# Recognizing a charged β-strand surface on a DUF2283 protein

A surface built from β-strands offers a helical binder an awkward mixture of partners. On this bacterial DUF2283 domain-containing protein, nonpolar side chains lie among carboxylates, basic groups and exposed backbone. An 82-residue, three-helix minibinder must cover the nonpolar atoms while compensating the polar groups that it takes away from water.

Target sequence: MTPTVKYRSEDNAAYIRLSQQKIVDSAEVAPDVVFDYDAEGRIVGIELLDARRQLSPELLVEAA

Starting binder: NEEEEEGEEEEEKRRKIIRLFRATGLQLEGENPDEEDFLNAAKRFLKKLRRMGLIPDFKSEEEEERAAEKVVEMIKEYLASQ

Predicted starting complex, target first:
């Protein structure tokens, strides 16, 4: 699949989806950055808390 | 000052819980989740909170299941408000 970015300004949260596999586990790998993993330990997606601090305004406009 | 620090720490935990919840809901947006998908997402959310020390361990599997059912309801409400 082509990676996608979802962003909701009201929530200041973003989600980057990298695969369609089911998520079986998650871990906060850095402050406000959570990796979601499939059963084989591969990254399915990235949850970004406080997205306005971490992503460019240009990306946030495109992902809204 | 210690009271102020404890209040700030608790508020920071609450903000992190809310942000994690919103990210979980956003993950599901547009995916047409079925009931199993909602339940699994809710359980992962609660697992993240436990691992991060934001909530205590559940006393039983029954308590965890009840909490997960409440989170499913909350996720559905969040998605409906989008």
């Amino acid at each position: 699949m082509t990676p996608t970015v979802k962003y909701r300004s009201e929530d200041n949260a973003a989600y980057i989806r990298l695969s369609q596999q089911k998520i079986v586990d998650s871990a906060e790998v850095a402050p406000d950055v959570v990796f979601d993993y499939d059963a084989e330990g591969r990254i399915v997606g990235i949850e970004l808390l406080d997205a306005r601090r971490q992503l460019s305004p240009e990306l946030l406009v495109e992902a809204a | 000052n210690e009271e102020e620090e404890e209040g700030e720490e608790e508020e920071e935990k609450r903000r992190k819980i809310i942000r994690l919840f919103r990210a979980t809901g956003l993950q599901l947006e547009g995916e047409n989740p079925d009931e199993e998908d909602f339940l699994n997402a809710a359980k992962r959310f609660l697992k993240k909170l436990r691992r991060m020390g934001l909530i205590p361990d559940f006393k039983s599997e029954e308590e965890e299941e009840r909490a997960a059912e409440k989170v499913v309801e909350m996720i559905k409400e969040y998605l409906a408000s989008q």

All structures and outcomes here are computed rather than measured, so the effects on binding are predictions that no experiment has tested. Each design is made from, and compared with, the best one so far, called the reference. Residues belong to the binder unless assigned to the target.

## 1. p.Ala23Val + p.Gln27Arg + p.Glu29Ser

In helix 1, Ala23 touches target Glu47, and Gln27 lies against target Tyr15 and Ile23. Loop residue Glu29 makes a backbone hydrogen bond to target Lys6 and a salt bridge to target Arg8. The combination is expected to help greatly and becomes the reference.

Val23 reaches target Ala13 and Leu49 as well as Glu47. Arg27 keeps the old packing and adds a backbone hydrogen bond to target Lys6, despite approaching the positive target Arg17. Ser29 retains only the backbone bond. Fuller packing and backbone pairing may outweigh the lost salt bridge, though no single edit can be credited.

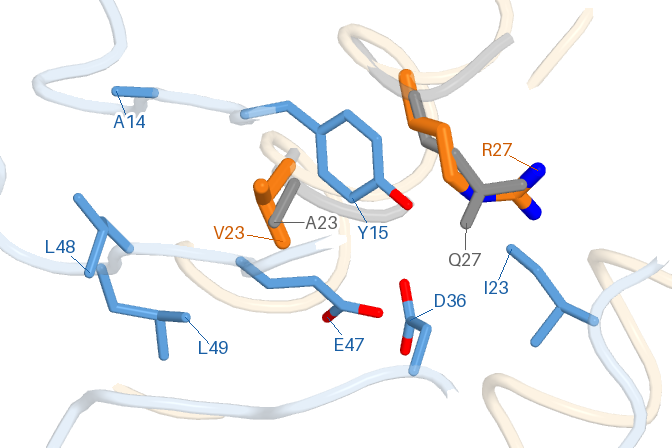
p.Gln27Arg and p.Ala23Val, old side chains gray and new ones orange, with target Tyr15, Ile23, Glu47 and Leu49 in blue. The close-ups each come from a single predicted structure, whose polar contacts are dashed; the discussion ignores those that don't recur across predictions.

## 2. p.Leu20Tyr + p.Val23Ile + p.Glu31Gly

Leu20 and Val23 share target Leu49 as a packing partner, while loop residue Glu31 pairs with target Arg17. These edits are expected to hurt badly. No reliable binding arrangement emerges. Larger side chains may crowd helix 1, and glycine may loosen the loop.

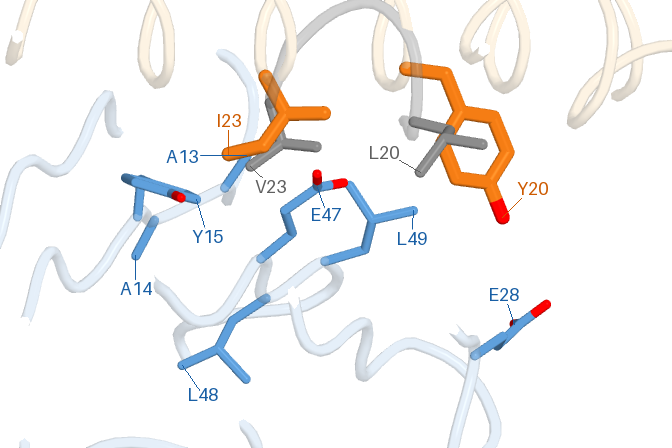
p.Val23Ile and p.Leu20Tyr beside target Ala13, Glu47 and Leu49.

## 3. p.Arg19Pro + p.Leu26Phe + p.Lys48Phe

Arg19 touches target Leu49 and pairs with target Asp50, while Leu26 nestles among target Lys6, Tyr7, Ala13 and Ala14. In helix 2, Lys48 meets target Ser26 and pairs with target Glu47. The set is expected to hurt severely, and the binder's placement becomes uncertain. Proline could break helix 1, while the phenylalanines add bulk and remove a complementary charge.

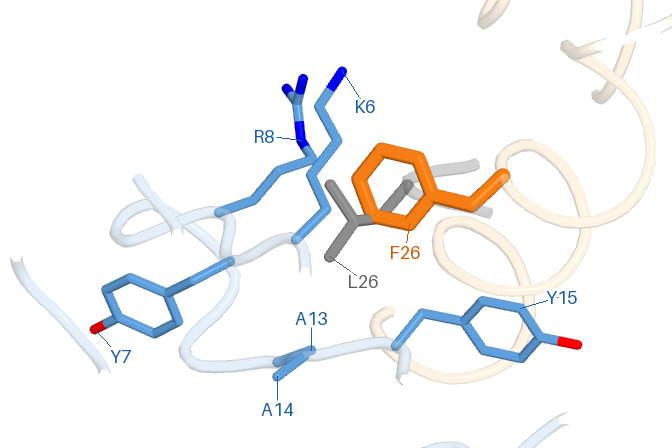
p.Leu26Phe among target Lys6, Tyr7, Ala13 and Ala14.

## 4. p.Val23Ala + p.Arg51Lys

Val23 covers target Ala13, Glu47 and Leu49. Arg51, in helix 2, binds target Asp25 and the backbone of target Ser26. Shortening both is expected to hurt greatly. The complex cannot be modeled with confidence; lost valine packing is a plausible cause, but it is not isolated.

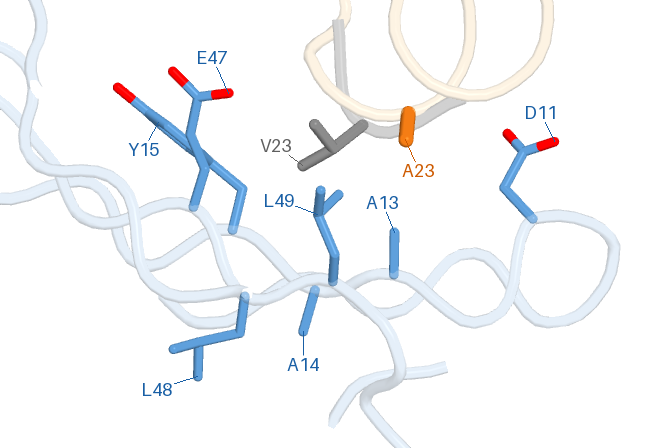
p.Val23Ala facing target Ala13, Glu47 and Leu49.

## 5. p.Ser81Gln + p.Gln82Arg

At the C-terminus, Ser81 grazes target Arg8 and Gln82 hydrogen-bonds to it. This pair is expected to hurt substantially. Gln81 finds no lasting partner, while Arg82 pairs with target Asp11 but sits close to target Arg8. Repulsion there may outweigh both that bridge and a new one from Asp37 to target Lys22.

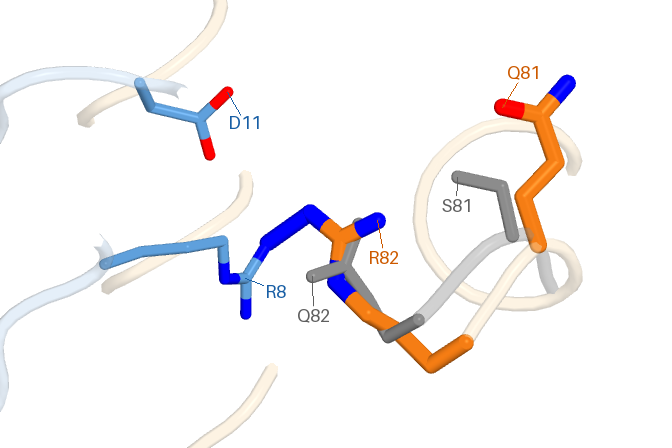
p.Gln82Arg and p.Ser81Gln with target Arg8 and Asp11.

## 6. p.Arg19Ala + p.Leu20Asn + p.Glu31Met

Arg19 and Leu20 rest on target Leu49, and Arg19 and Glu31 pair with target Asp50 and Arg17, respectively. Replacing all three is expected to hurt badly. No dependable pose remains, perhaps because nonpolar cover and charge pairing are removed together.

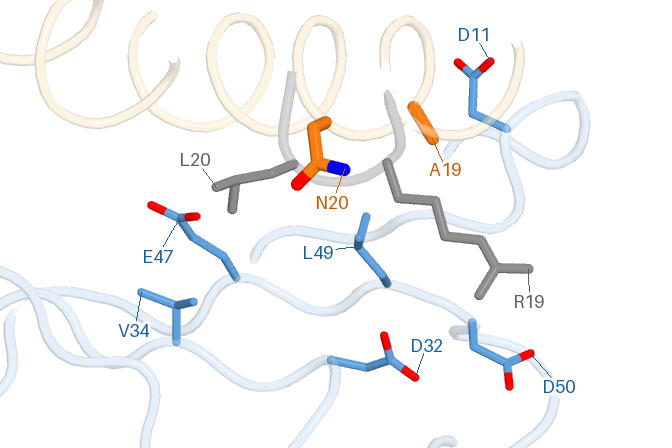
p.Arg19Ala and p.Leu20Asn near target Leu49 and Asp50.

## 7. p.Leu26Glu + p.Lys48His

Leu26 covers the patch around target Ala13 and Ala14, and Lys48 balances target Glu47. The design is expected to hurt binding severely. Its contacts are uncertain, but burying a carboxylate against alanines is probably costly, and mostly neutral histidine is a poor substitute for lysine's charge.

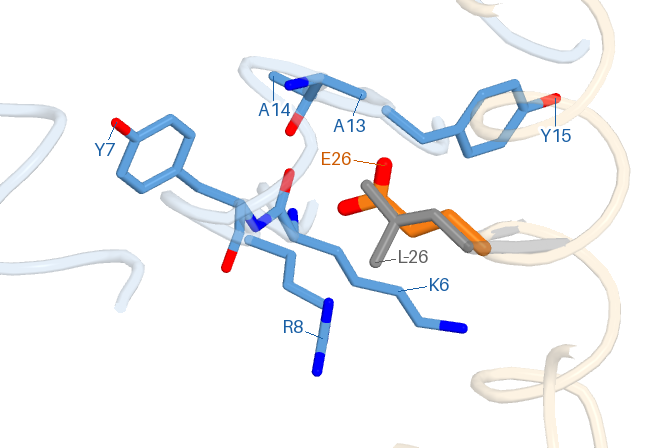
p.Leu26Glu overlaid on the reference pose, with target Lys6, Tyr7, Ala13 and Ala14.

## 8. p.Val23Met + p.Leu26Ile

Val23 and Leu26, a helical turn apart, both touch target Ala13. Exchanging them is expected to hurt greatly, leaving no trustworthy docking geometry. Both replacements are nonpolar, which suggests that shape matters here as well as hydrophobicity.

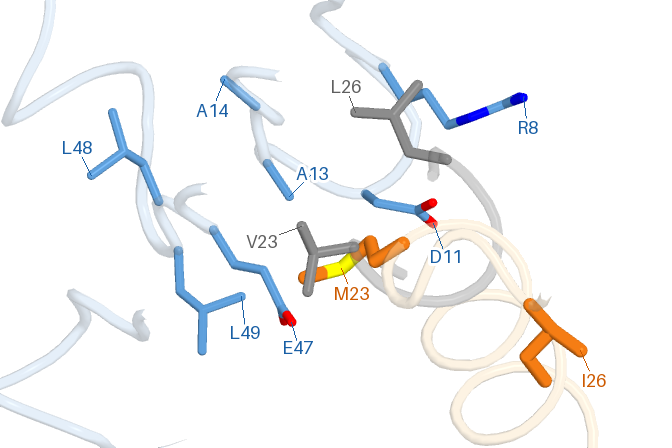
p.Val23Met and p.Leu26Ile against target Ala13, Ala14 and Leu49.

## 9. p.Val23Met + p.Met52His + p.Gln82Trp

Val23 sits on target Ala13, Glu47 and Leu49, Met52 in helix 2 touches target Glu28, and Gln82 hydrogen-bonds to target Arg8. Together the edits are expected to hurt substantially.

Met23 trades target Ala13 for Leu48, His52 only brushes target Glu28, and Trp82 meets target Arg8 without a hydrogen bond. Despite gains elsewhere, Lys16 and Arg19 leave target Leu49, and Lys16 loses its bridge to target Glu28. The longer methionine may displace helix 1.

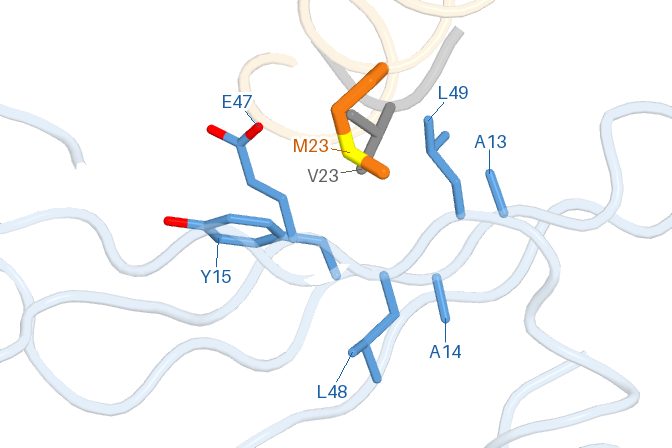
p.Val23Met beside target Glu47, Leu48 and Leu49.

## 10. p.Tyr78Arg + p.Ser81Tyr + p.Gln82Glu

Tyr78, in helix 3, hydrogen-bonds to target Asp11, while Ser81 and Gln82 lie by target Arg8. The changes are expected to make little difference, and the reference stands.

Arg78 pairs with target Asp11, Glu82 with target Arg8, and Lys16 with target Asp32; Tyr81 has no stable contact. Desolvation, and repulsion between Arg78 and target Arg8, may cancel the benefit of these bridges.

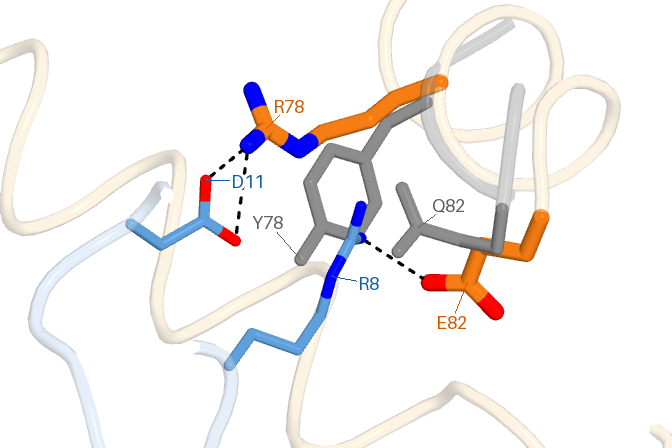
p.Tyr78Arg and p.Gln82Glu with target Arg8 and Asp11.

## 11. p.Leu20Tyr + p.Arg44Lys

Leu20 touches target Leu49. Arg44, in helix 2, lies against target Ile23 and hydrogen-bonds to its backbone. The pair is expected to hurt badly and yields no convincing complex. Tyr20 also appears in design 2, making its bulk a suspect, although Lys44 may contribute.

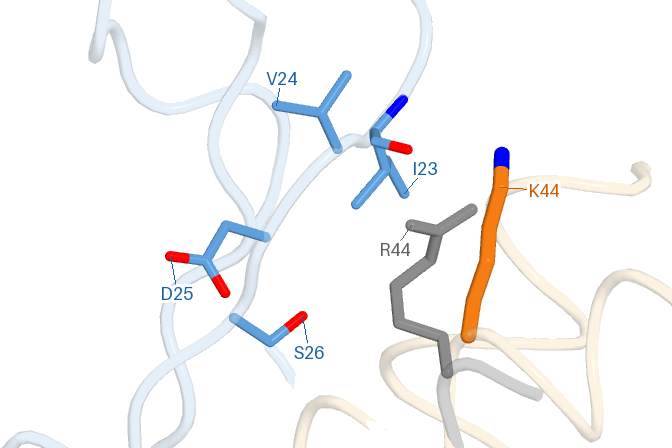
p.Arg44Lys overlaid on the reference pose, along target Ile23 to Ser26.

## 12. p.Lys43Phe + p.Arg44Asn + p.Arg51Lys

Along helix 2, Lys43 has no persistent target contact, Arg44 holds target Ile23, and Arg51 engages target Asp25 and Ser26. These edits are expected to help greatly, and all enter the reference.

Asn44 and Lys51 preserve their predecessors' contacts, Phe43 stays unengaged, and Lys47 gains a hydrogen bond to the backbone of target Val24. Shorter side chains may let the helix settle against this strand, though an indirect effect of Phe43 is also possible. The presence of Lys51 here points toward Ala23 as the trouble in design 4.

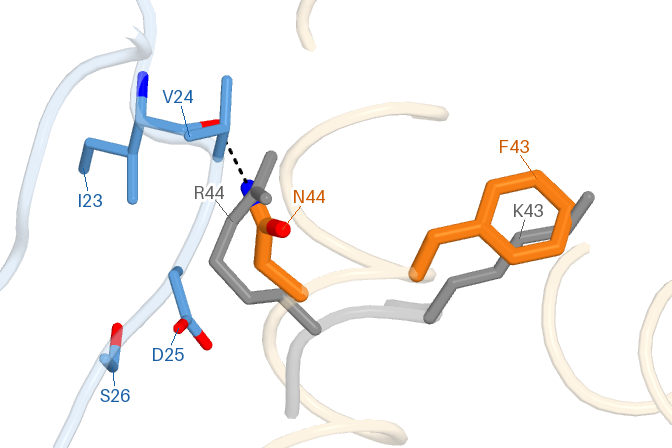
p.Arg44Asn and p.Lys43Phe with target Ile23, Val24, Asp25 and Ser26.

## 13. p.Ser29Glu + p.Asn44Arg

Ser29 makes a backbone hydrogen bond to target Lys6, and Asn44 binds target Ile23. Restoring the starting residues is expected to hurt severely.

Glu29 swaps its backbone bond for a salt bridge to target Arg8, while Arg44 keeps hold of target Ile23. Leu26, Glu31 and Lys47 lose contacts with target Tyr7, Lys6 and Val24, respectively. As in design 1, backbone pairing and close fit appear more valuable than this bridge.

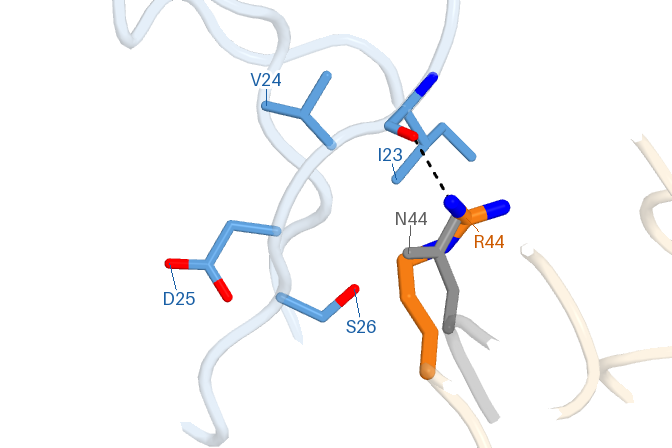
p.Asn44Arg alongside target Ile23 to Ser26.

## 14. p.Arg22Glu + p.Lys47Arg + p.Lys48His

Arg22 in helix 1 pairs with target Asp11, and Lys47 and Lys48 pair with target Asp25 and Glu47. Altering them is expected to hurt greatly. The binder has no well-defined position, plausibly because Glu22 would face another acid and His48 would weaken a salt bridge.

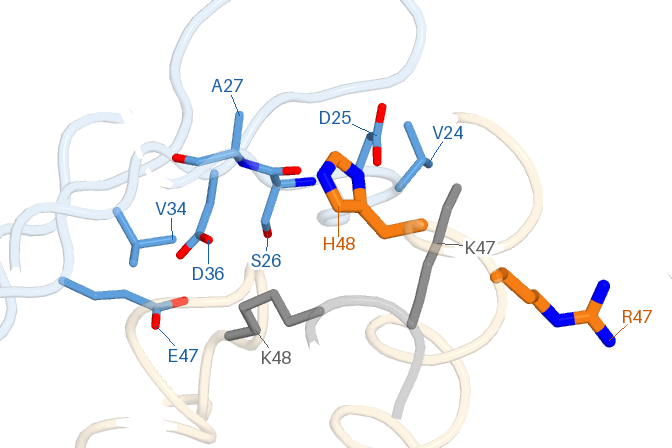
p.Lys48His and p.Lys47Arg overlaid on the reference pose, with target Asp25, Ser26 and Glu47.

## 15. p.Arg27Glu + p.Phe38Leu

Arg27 lies across target Tyr15 and Ile23 and makes a backbone bond to target Lys6. Phe38, in helix 2, has no regular target partner. The combination is expected to hurt badly, with no reliable pose. Glutamate may cover the nonpolar surface less well, or Leu38 may disturb the binder's own packing.

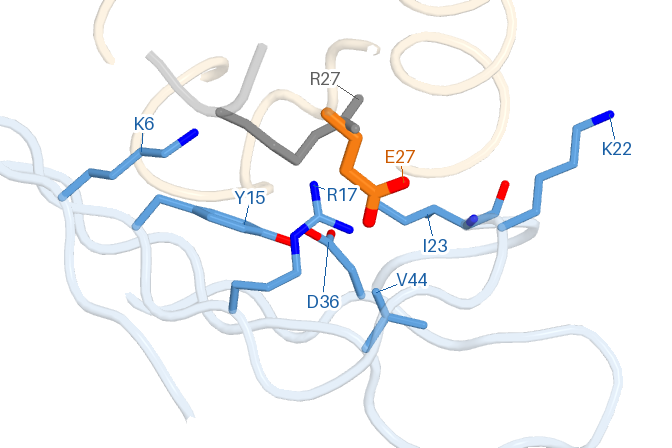
p.Arg27Glu overlaid on the reference pose, near target Lys6, Tyr15, Arg17 and Ile23.

## 16. p.Asp37Glu + p.Tyr78Glu

Asp37, in helix 2, makes no lasting target contact, whereas Tyr78 touches and hydrogen-bonds to target Asp11. This pair is expected to help and is carried forward.

Glu37 remains unengaged, and Glu78 sits near the like-charged target Asp11, so their own contacts do not explain the gain. A small repositioning might: Leu26 adds a backbone bond to target Lys6 and packing against target Arg8, while Gln82 exchanges packing on that arginine for a hydrogen bond. Val23, however, loses target Leu49.

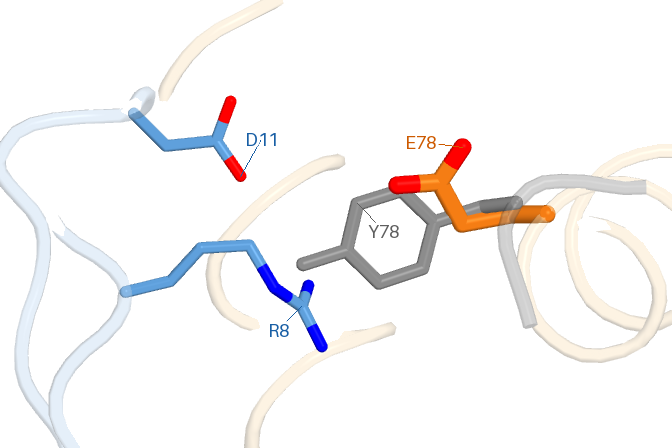
p.Tyr78Glu near target Arg8 and Asp11.

## 17. p.Glu12Arg + p.Asp34Ser + p.Arg66Glu

Glu12 in helix 1, Asp34 in a loop and Arg66 in helix 3 all lack stable target contacts. Changing their charges is expected to hurt severely. No credible complex results. Interface contacts offer no explanation, although the binder's internal electrostatics may be upset.

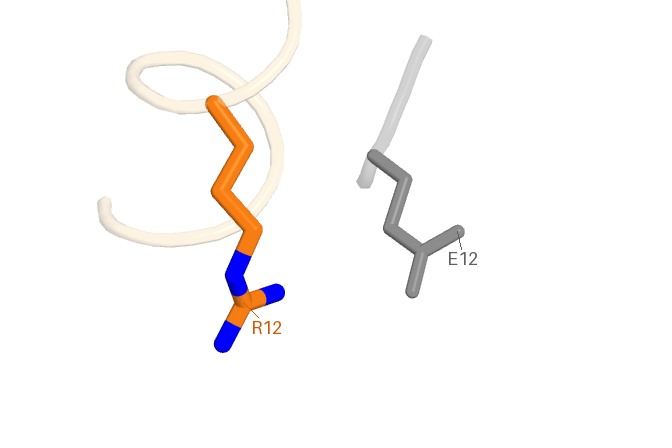
p.Glu12Arg overlaid on the reference pose, with no target residue close enough to draw.

## The resulting binder

Design 16 is the best overall, with a confidently modeled interface and far better predicted binding than the start. It carries p.Ala23Val + p.Gln27Arg + p.Glu29Ser + p.Asp37Glu + p.Lys43Phe + p.Arg44Asn + p.Arg51Lys + p.Tyr78Glu.

Final sequence: NEEEEEGEEEEEKRRKIIRLFRVTGLRLSGENPDEEEFLNAAFNFLKKLRKMGLIPDFKSEEEEERAAEKVVEMIKEELASQ

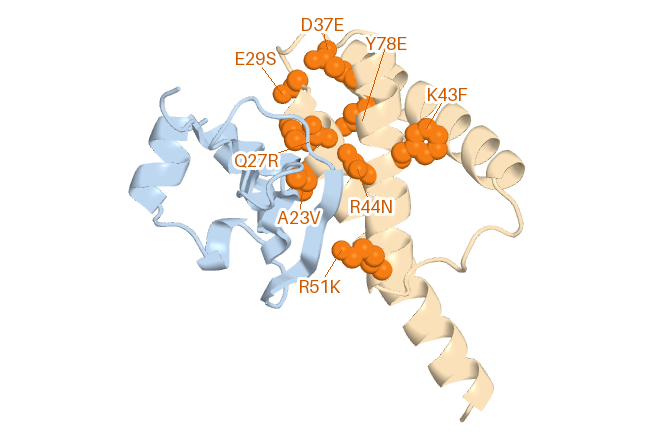
The final complex, target pale blue and binder pale orange, with side chains that differ from the start as orange spheres.

## What this target asks of a binder

Because the edits come in groups, preferences at single positions are inferences. On helix 1, the predictions favor closely fitting aliphatic side chains: Leu20 against target Leu49, Val23 against target Glu47, and Leu26 over target Ala13 and Ala14. They also favor Arg27 across target Tyr15 and Ile23, and a small Ser29, with positions 26, 27 and 29 making backbone bonds to target Lys6.

On helix 2, they favor Asn44 and lysines at 47 and 51 bonding to the backbone between target Ile23 and Ser26, with those lysines and Lys48 balancing target Asp25 and Glu47. Near target Arg8, position 82 suits glutamine, or glutamate alongside Arg78.

The predictions disfavor designs that enlarge or shrink Val23, replace Leu20 or Leu26, remove positive charges facing target acids, or put arginine at 82. Extra salt bridges appear to be no substitute for close packing and backbone hydrogen bonds, and even charges outside the interface cannot be assumed free to change.